Researcher: The binder covers a mostly helical surface of the RNA-binding protein KhpA from a Thermoleophilia bacterium, where nonpolar side chains lie among tyrosines and arginines.

The target sequence is: MGERSGQIADYVQYVVEQLVENQDAVNVTEQVEGEDLYVDIEVDQPDRGRVIGKNGRLIRSLRVVVRAAAGRDGSTAHVELVEDDDEPAAQGGDETPAADEAAASEA

The starting design, an 85-residue minibinder, is: SEDIALFKYLKEVFLETLAMKRARWKRRLAAAKGDKKERKRLKRLLRRNKRDVKRIKAMFAEGEPLFLAMVAKDEAAAAGGGNNN

Structure prediction before any mutation:
């Protein structure tokens, strides 16, 4: 119950939930630092494309709307669709380009 | 402007997505005869979908004037060369 911190995040949460298949995985957080407002959007991996849209047009549309809402309060909004950490950084199955090149040659 | 096109695009995408979900849930409801729990769940989803369509339309209708005012303010600032902060 508490305070209404994250009013813009609540709005973004609602909107993103309408766009995705797995709405239970949607998590939107908001942090205010001075005049800056940071909004981070987290969705299930298969739903990322639905939020990004063709050529990123949908995520850019979200940024425009959030910027307008934040601007009424004098804040500068920073909206980001955060990356999932489940992608192995050492997914160096291709850690050597020669290995990939060799595989392509065999095909 | 591009910002205006993006605002309208977002509205279109939301409404289209809700319409596709509604169509899918209606098909599932028709196919779920004999499953009272699933039919109850789907009817609840359809009722919420209808409410969400109305809410999205209202939010964009109310937000459009505020959004256009922001665009006009940005354009006026750029045109005026307002370096006075």
């Amino acid at each position: 119950m508490g305070e209404r911190s994250g009013q813009i995040a609540d709005y973004v949460q609602y909107v993103v939930e309408q766009l995705v298949e797995n709405q239970d995985a949607v998590n939107v957080t908001e942090q205010v630092e001075g005049e800056d407002l940071y909004v981070d959007i987290e969705v299930d991996q298969p739903d990322r494309g639905r939020v990004i849209g063709k050529n990123g047009r949908l995520i850019r549309s979200l940024r425009v709307v959030v910027r307008a809402a934040a601007g009424r309060d004098g804040s500068t909004a920073h909206v980001e669709l955060v990356e999932d950490d489940d992608e192995p950084a050492a997914q160096g199955g291709d850690e050597t380009p020669a290995a990939d090149e060799a595989a392509a040659s065999e095909a | 402007s591009e910002d205006i096109a993006l605002f309208k695009y977002l509205k279109e995408v939301f409404l289209e997505t809700l319409a596709m979900k509604r169509a899918r849930w209606k098909r599932r409801l028709a196919a779920a005869k004999g499953d009272k729990k699933e039919r109850k769940r789907l009817k609840r989803l359809l009722r919420r979908n209808k409410r969400d369509v109305k809410r999205i339309k209202a939010m964009f209708a109310e937000g459009e004037p505020l959004f256009l005012a922001m665009v006009a303010k940005d354009e006026a600032a750029a045109a005026g060369g307002g370096n006075n902060n």

How does it sit on that surface?

Modeller: Two binder helices lie against the target stretches from Tyr11 to Glu21 and from Arg57 to Arg72. All structures and outcomes here are computed, with each effect reflecting how a predicted interface is rated rather than any measurement. Each trial is compared with the reference, the best design up to that point.

Researcher: In the binder's first helix, Arg24 forms a salt bridge with the target's Glu21. What does Arg24Tyr do?

Modeller: It is predicted to be neutral. Tyrosine finds no lasting partner, the binder shifts, and its Leu10 loses contact with target Leu58. The salt bridge seems dispensable, and the reference stays.

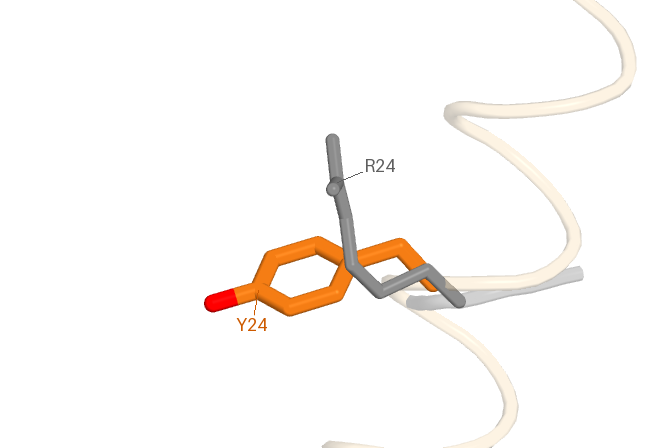
Arg24Tyr, with the old binder overlaid on the new pose and no target residue near enough to draw; close-ups show old side chains gray, new ones orange and target residues blue. Here and below, any dashes link polar atoms that lie close in one sampled model; the text goes by what most predictions agree on, which may be fewer bonds.

Researcher: What about Leu6Ile + Lys21Leu? Binder Leu6 rests against target Arg57, Arg60 and Ser61, with a backbone hydrogen bond to Ser61, while Lys21 hydrogen-bonds to the backbone of target Gln18.

Modeller: Predicted affinity decreases sharply, and the binder can no longer be placed reliably. Leucine cannot make the side-chain hydrogen bond, and isoleucine's branch near the backbone may fit poorly, but this trial cannot separate the two.

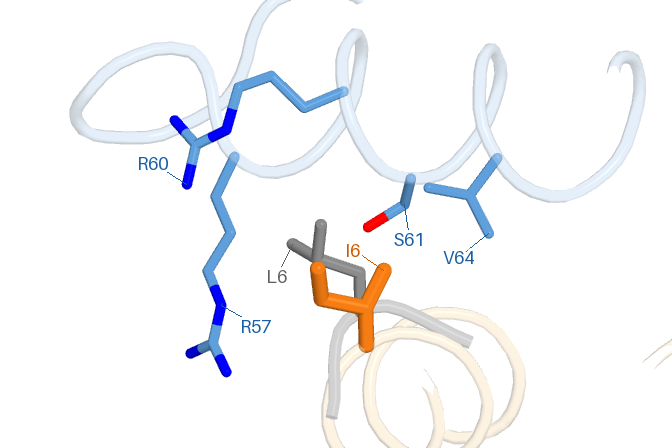
Leu6Ile, overlaid on the earlier pose, with target Arg57, Arg60, Ser61 and Val64.

Researcher: Arg55, in the second helix, lies against the target's Tyr14. How does Arg55Lys fare?

Modeller: The prediction is essentially unchanged, so the reference stays. Lysine makes no consistent contact, and binder Leu10 loses target Leu58. Arginine's flat end group suits an aromatic ring, but that contact apparently adds little here.

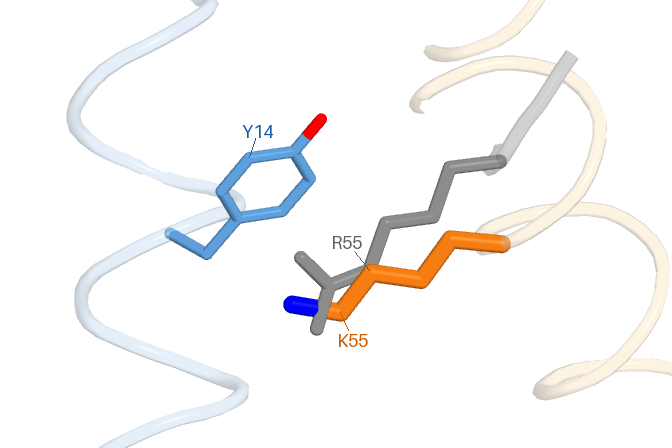
Arg55Lys beside the target's Tyr14.

Researcher: And Arg24Phe, again replacing the partner of target Glu21?

Modeller: It comes out level and is not kept. Like tyrosine, phenylalanine has no stable contact, suggesting that this position tolerates a ring without gaining from it.

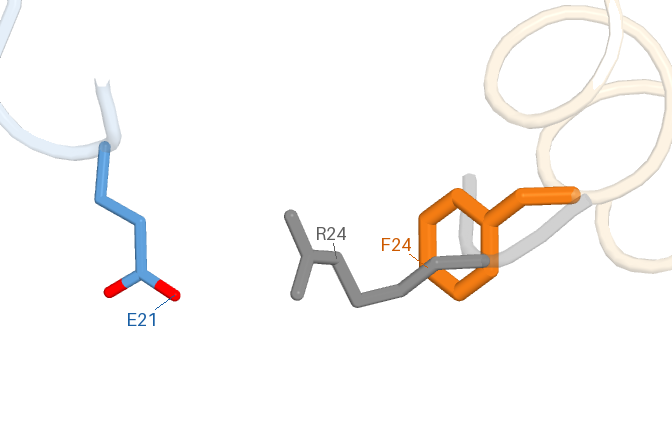
Arg24Phe beside the target's Glu21.

Researcher: What happens with Lys21Leu alone, at the residue that bonds to the target's Gln18 backbone?

Modeller: It is disfavored by the calculation, and the pose is uncertain. The likely cause is losing a long hydrogen-bond donor. The drop is smaller than with Leu6Ile included, so that mutation probably does harm of its own.

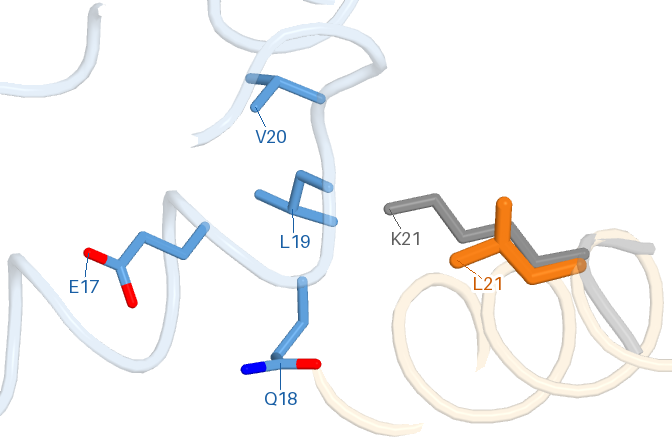
Lys21Leu, overlaid on the earlier pose, with target Glu17, Gln18, Leu19 and Val20.

Researcher: Take Arg24Tyr + Met70Glu. Arg24 pairs with target Glu21, and Met70, in the second helix, packs against target Arg67 and Ala68.

Modeller: This pair comes out behind in the prediction, with no dependable binding arrangement. Since Arg24Tyr alone is neutral, suspicion falls on Met70Glu. Even with an arginine nearby, the spot may need nonpolar packing more than a negative charge.

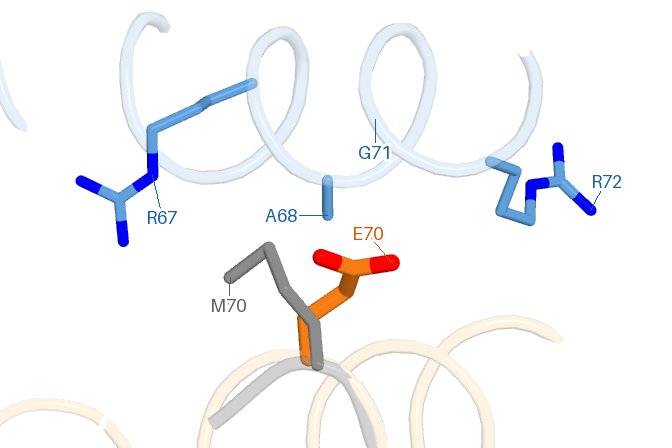
Met70Glu, overlaid on the earlier pose, with target Arg67, Ala68, Gly71 and Arg72.

Researcher: Binder Leu10 nestles among target Leu58, Ser61, Leu62 and Val65, and Phe67 touches target Val64. What comes of Leu10Val + Phe67His?

Modeller: The modelled interface deteriorates severely, leaving no trustworthy pose. Valine may be too short to fill that hydrophobic patch, and histidine brings polarity to a nonpolar contact. Either or both could be responsible.

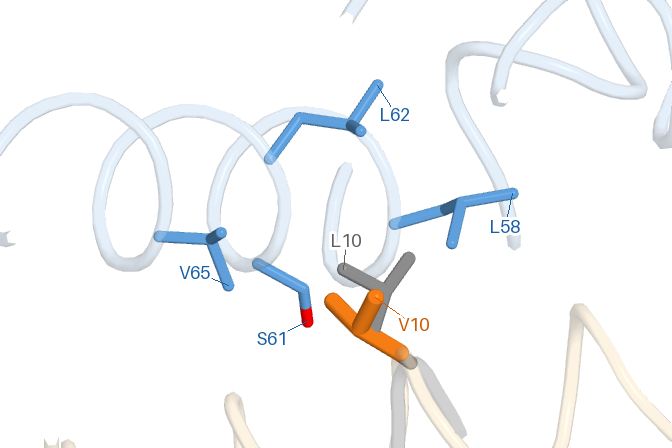
Leu10Val, overlaid on the earlier pose, with target Leu58, Ser61, Leu62 and Val65.

Researcher: Next is Glu38Leu + Lys73Arg. Both are in the second helix, and neither old residue has a regular contact with the target.

Modeller: The pair is favored by the calculation and becomes the reference. The new residues have no regular contacts either, so the interface doesn't explain the gain. An effect on the binder's own helix is possible, since leucine and arginine both suit helices.

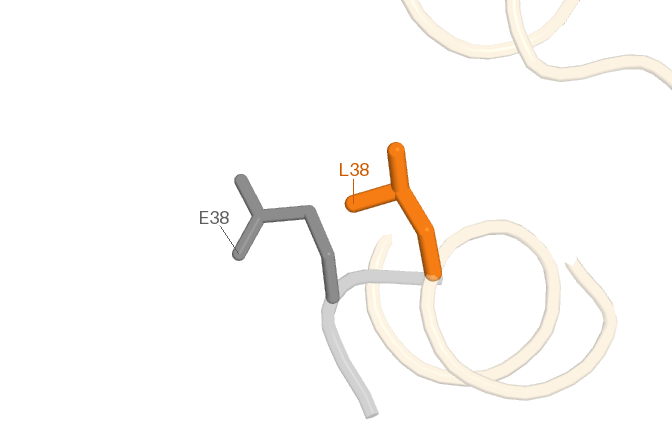
Glu38Leu, with no target residue near enough to draw.

Researcher: In that reference, first-helix Phe14 presses against target Val15, Gln18 and Leu19. What does Phe14Leu give?

Modeller: Predicted affinity increases greatly, and the mutation is carried forward. Leucine keeps Val15 and Leu19 but no longer touches Gln18. A smaller, more adaptable side chain probably fits these aliphatic residues better than a rigid ring.

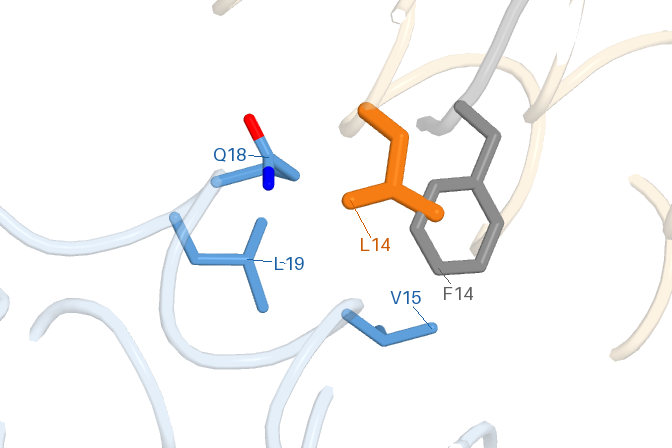
Phe14Leu with target Val15, Gln18 and Leu19.

Researcher: How about Asp52Asn + Phe67Val? In the second helix, Asp52 hydrogen-bonds to target Tyr14, and Phe67 now touches target Val64 and Ala68.

Modeller: The modelled interface improves, and both mutations join the reference. Asn52 hydrogen-bonds to and packs against Tyr14 and Gln18, plausibly because an amide can donate as well as accept. Val67 touches only Ala68, and binder Leu10 loses target Val65. The added bonding is an appealing explanation, but neither mutation is tested alone.

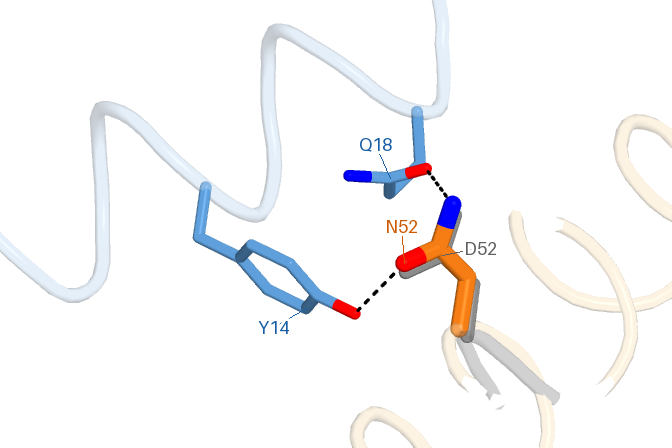
Asp52Asn, with the old binder overlaid on the new pose, beside target Tyr14 and Gln18.

Researcher: Phe60, also in the second helix, has no persistent contact with the target. What is the result of Phe60Tyr?

Modeller: It is predicted to be deleterious and is dropped. Tyrosine only grazes target Tyr11 and Val65. Its hydroxyl may end up in nonpolar surroundings without a partner, though such faint contacts settle little.

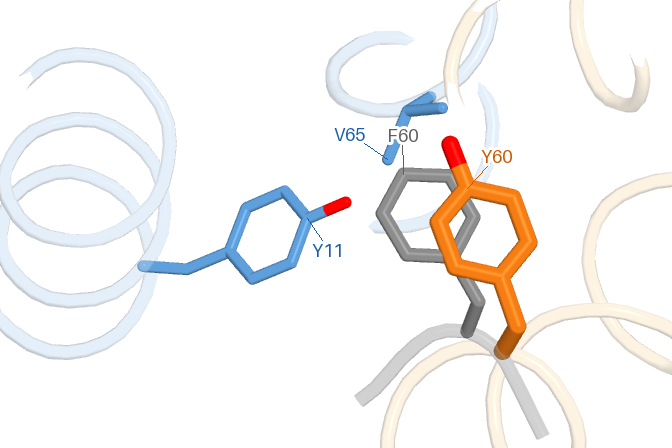
Phe60Tyr with target Tyr11 and Val65.

Researcher: Consider Phe7Ser + Tyr9His + Lys21Arg, all in the first helix. Phe7 sits on target Val65, Tyr9 lies along Arg57 and Leu58, and Lys21 now bonds to the backbone of Gln18 and Val20.

Modeller: Together they come out ahead in the prediction and form the new reference. Ser7 merely brushes Val65, while binder Leu10 regains it. His9 and Arg21 keep their predecessors' partners. Less bulk may let the helix settle, and arginine offers more hydrogen-bond donors, but no single mutation can take the credit.

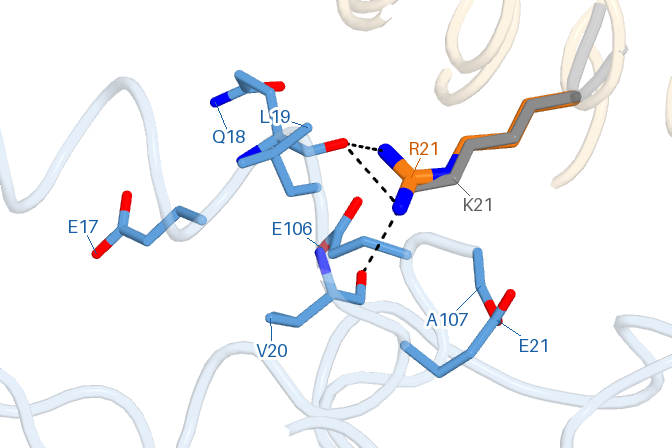
Lys21Arg, with the old binder overlaid on the new pose, beside target Glu17 through Glu21, Glu106 and Ala107.

Researcher: What about Val13Met + Met70Asp? Binder Val13 contacts target Leu58, and Met70 still covers target Arg67 and Ala68.

Modeller: The calculation strongly disfavors them. Met13 keeps Leu58, but Asp70 holds nothing steadily and the binder moves. Its Leu68 picks up target Tyr11, while Leu66 loses Arg72, Val67 loses Ala68, and Asp74 loses its salt bridge to Arg67. These losses cluster around position 70, again suggesting that an acid is unsuitable there, although the longer Met13 could contribute.

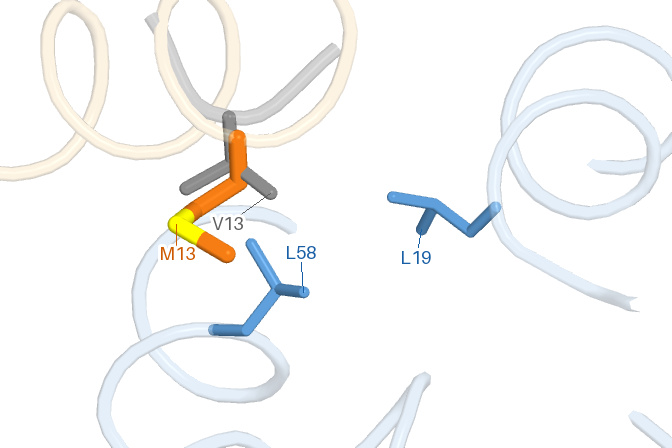
Val13Met with target Leu19 and Leu58.

Researcher: His9Tyr + Val67Phe restores two starting residues. His9 lies along target Arg57 and Leu58, and Val67 touches target Ala68. How does that compare?

Modeller: It falls far behind in the prediction. Tyr9 keeps the same partners, Phe67 adds Val64, and binder Arg28 reaches Ala104 and Glu106 near the target's C-terminus. However, binder Leu6 loses Val64 and Leu66 loses Ala68. One or both larger side chains may crowd out neighboring contacts, so the smaller pair stays.

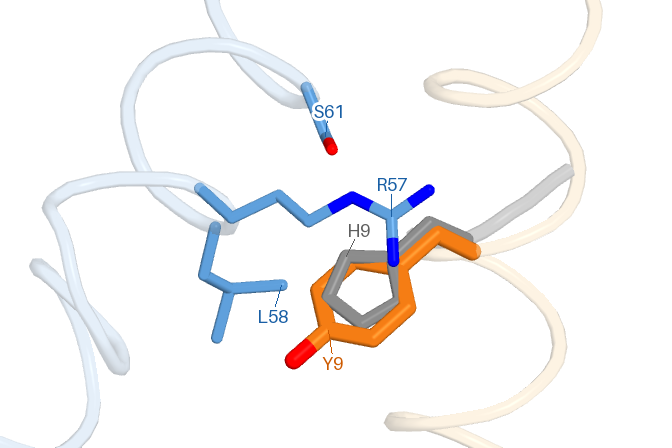
His9Tyr with target Arg57, Leu58 and Ser61.

Researcher: And Leu6Gln + Leu66Ile? Binder Leu6 now packs against target Arg57, Ser61 and Val64 and keeps its backbone bond to Ser61, while Leu66 meets target Ala68 and Arg72.

Modeller: Predicted affinity decreases, so neither is kept. Gln6 gains a hydrogen bond to Ser61 and retains its other contacts except Arg57. Ile66 has the same partners as leucine. The new bond may not repay the loss of leucine's nonpolar fit, but Leu66Ile could share the blame.

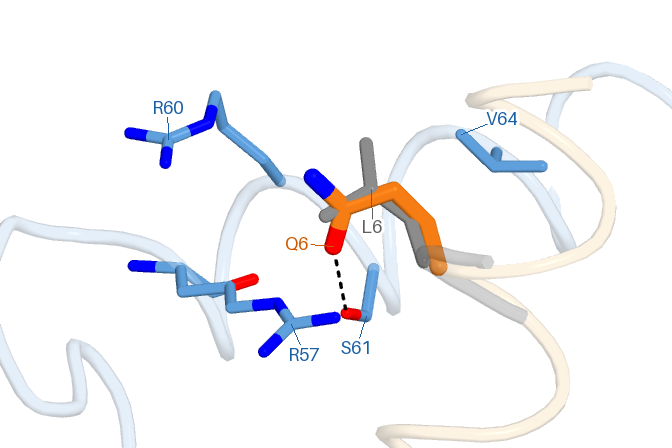
Leu6Gln with target Arg57, Arg60, Ser61 and Val64.

Researcher: In the reference, first-helix Arg28 has no lasting contact with the target. What does Arg28Ile do?

Modeller: It makes no appreciable difference to the prediction, and arginine stays. Isoleucine finds no lasting contact either, so the position probably lies outside the working interface.

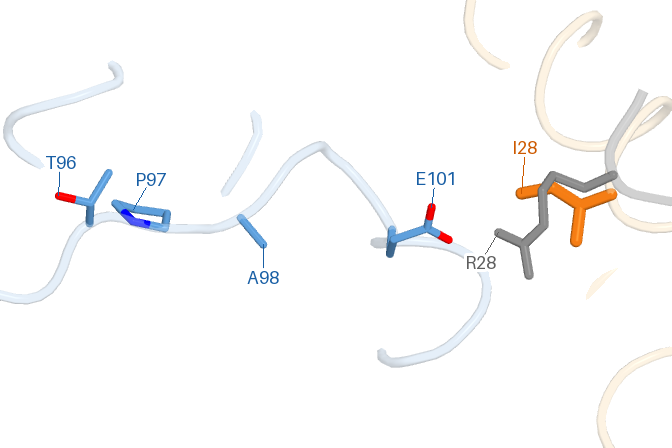
Arg28Ile with target Thr96, Pro97, Ala98 and Glu101.

Researcher: Which design is best overall?

Modeller: The one carrying Phe7Ser + Tyr9His + Phe14Leu + Lys21Arg + Glu38Leu + Asp52Asn + Phe67Val + Lys73Arg. It is far ahead of the start in the prediction, with a confidently modelled interface, though whether it really binds is unknown.

Its sequence is: SEDIALSKHLKEVLLETLAMRRARWKRRLAAAKGDKKLRKRLKRLLRRNKRNVKRIKAMFAEGEPLVLAMVARDEAAAAGGGNNN

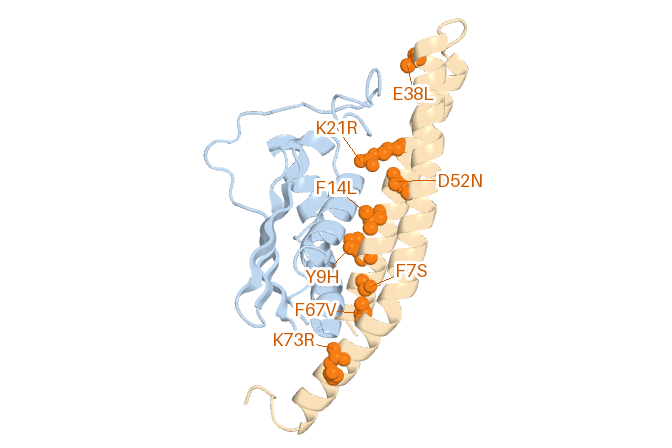
The final complex, with the target pale blue, the binder pale orange and side chains that differ from the start as orange spheres.

Researcher: So what does this target want from a binder?

Modeller: The predictions favor aliphatic packing along the first helix: Leu6 against target Ser61 and Val64, Leu10 among Leu58, Leu62 and Val65, Val13 on Leu58, and Leu14 on Val15 and Leu19. Leucine over phenylalanine at 14 is the clearest single gain. Position 21 appears to need a long donor, lysine or arginine, for the target backbone near Gln18.

On the second helix, the favored design sets Asn52 against target Tyr14 and Gln18, Ile56 and Met59 against Tyr14, and Leu66, Val67 and Met70 around Ala68. Binder Asp3 and Asp74 pair with target Arg67, though neither is varied. Positions 24, 28 and 55 tolerate the replacements tried.

The predictions argue against leucine at 21, tyrosine at 60 and returning to the larger pair at 9 and 67. Less certainly, because they only appear alongside other mutations, they also argue against an acid at 70, valine at 10, and isoleucine or glutamine at 6.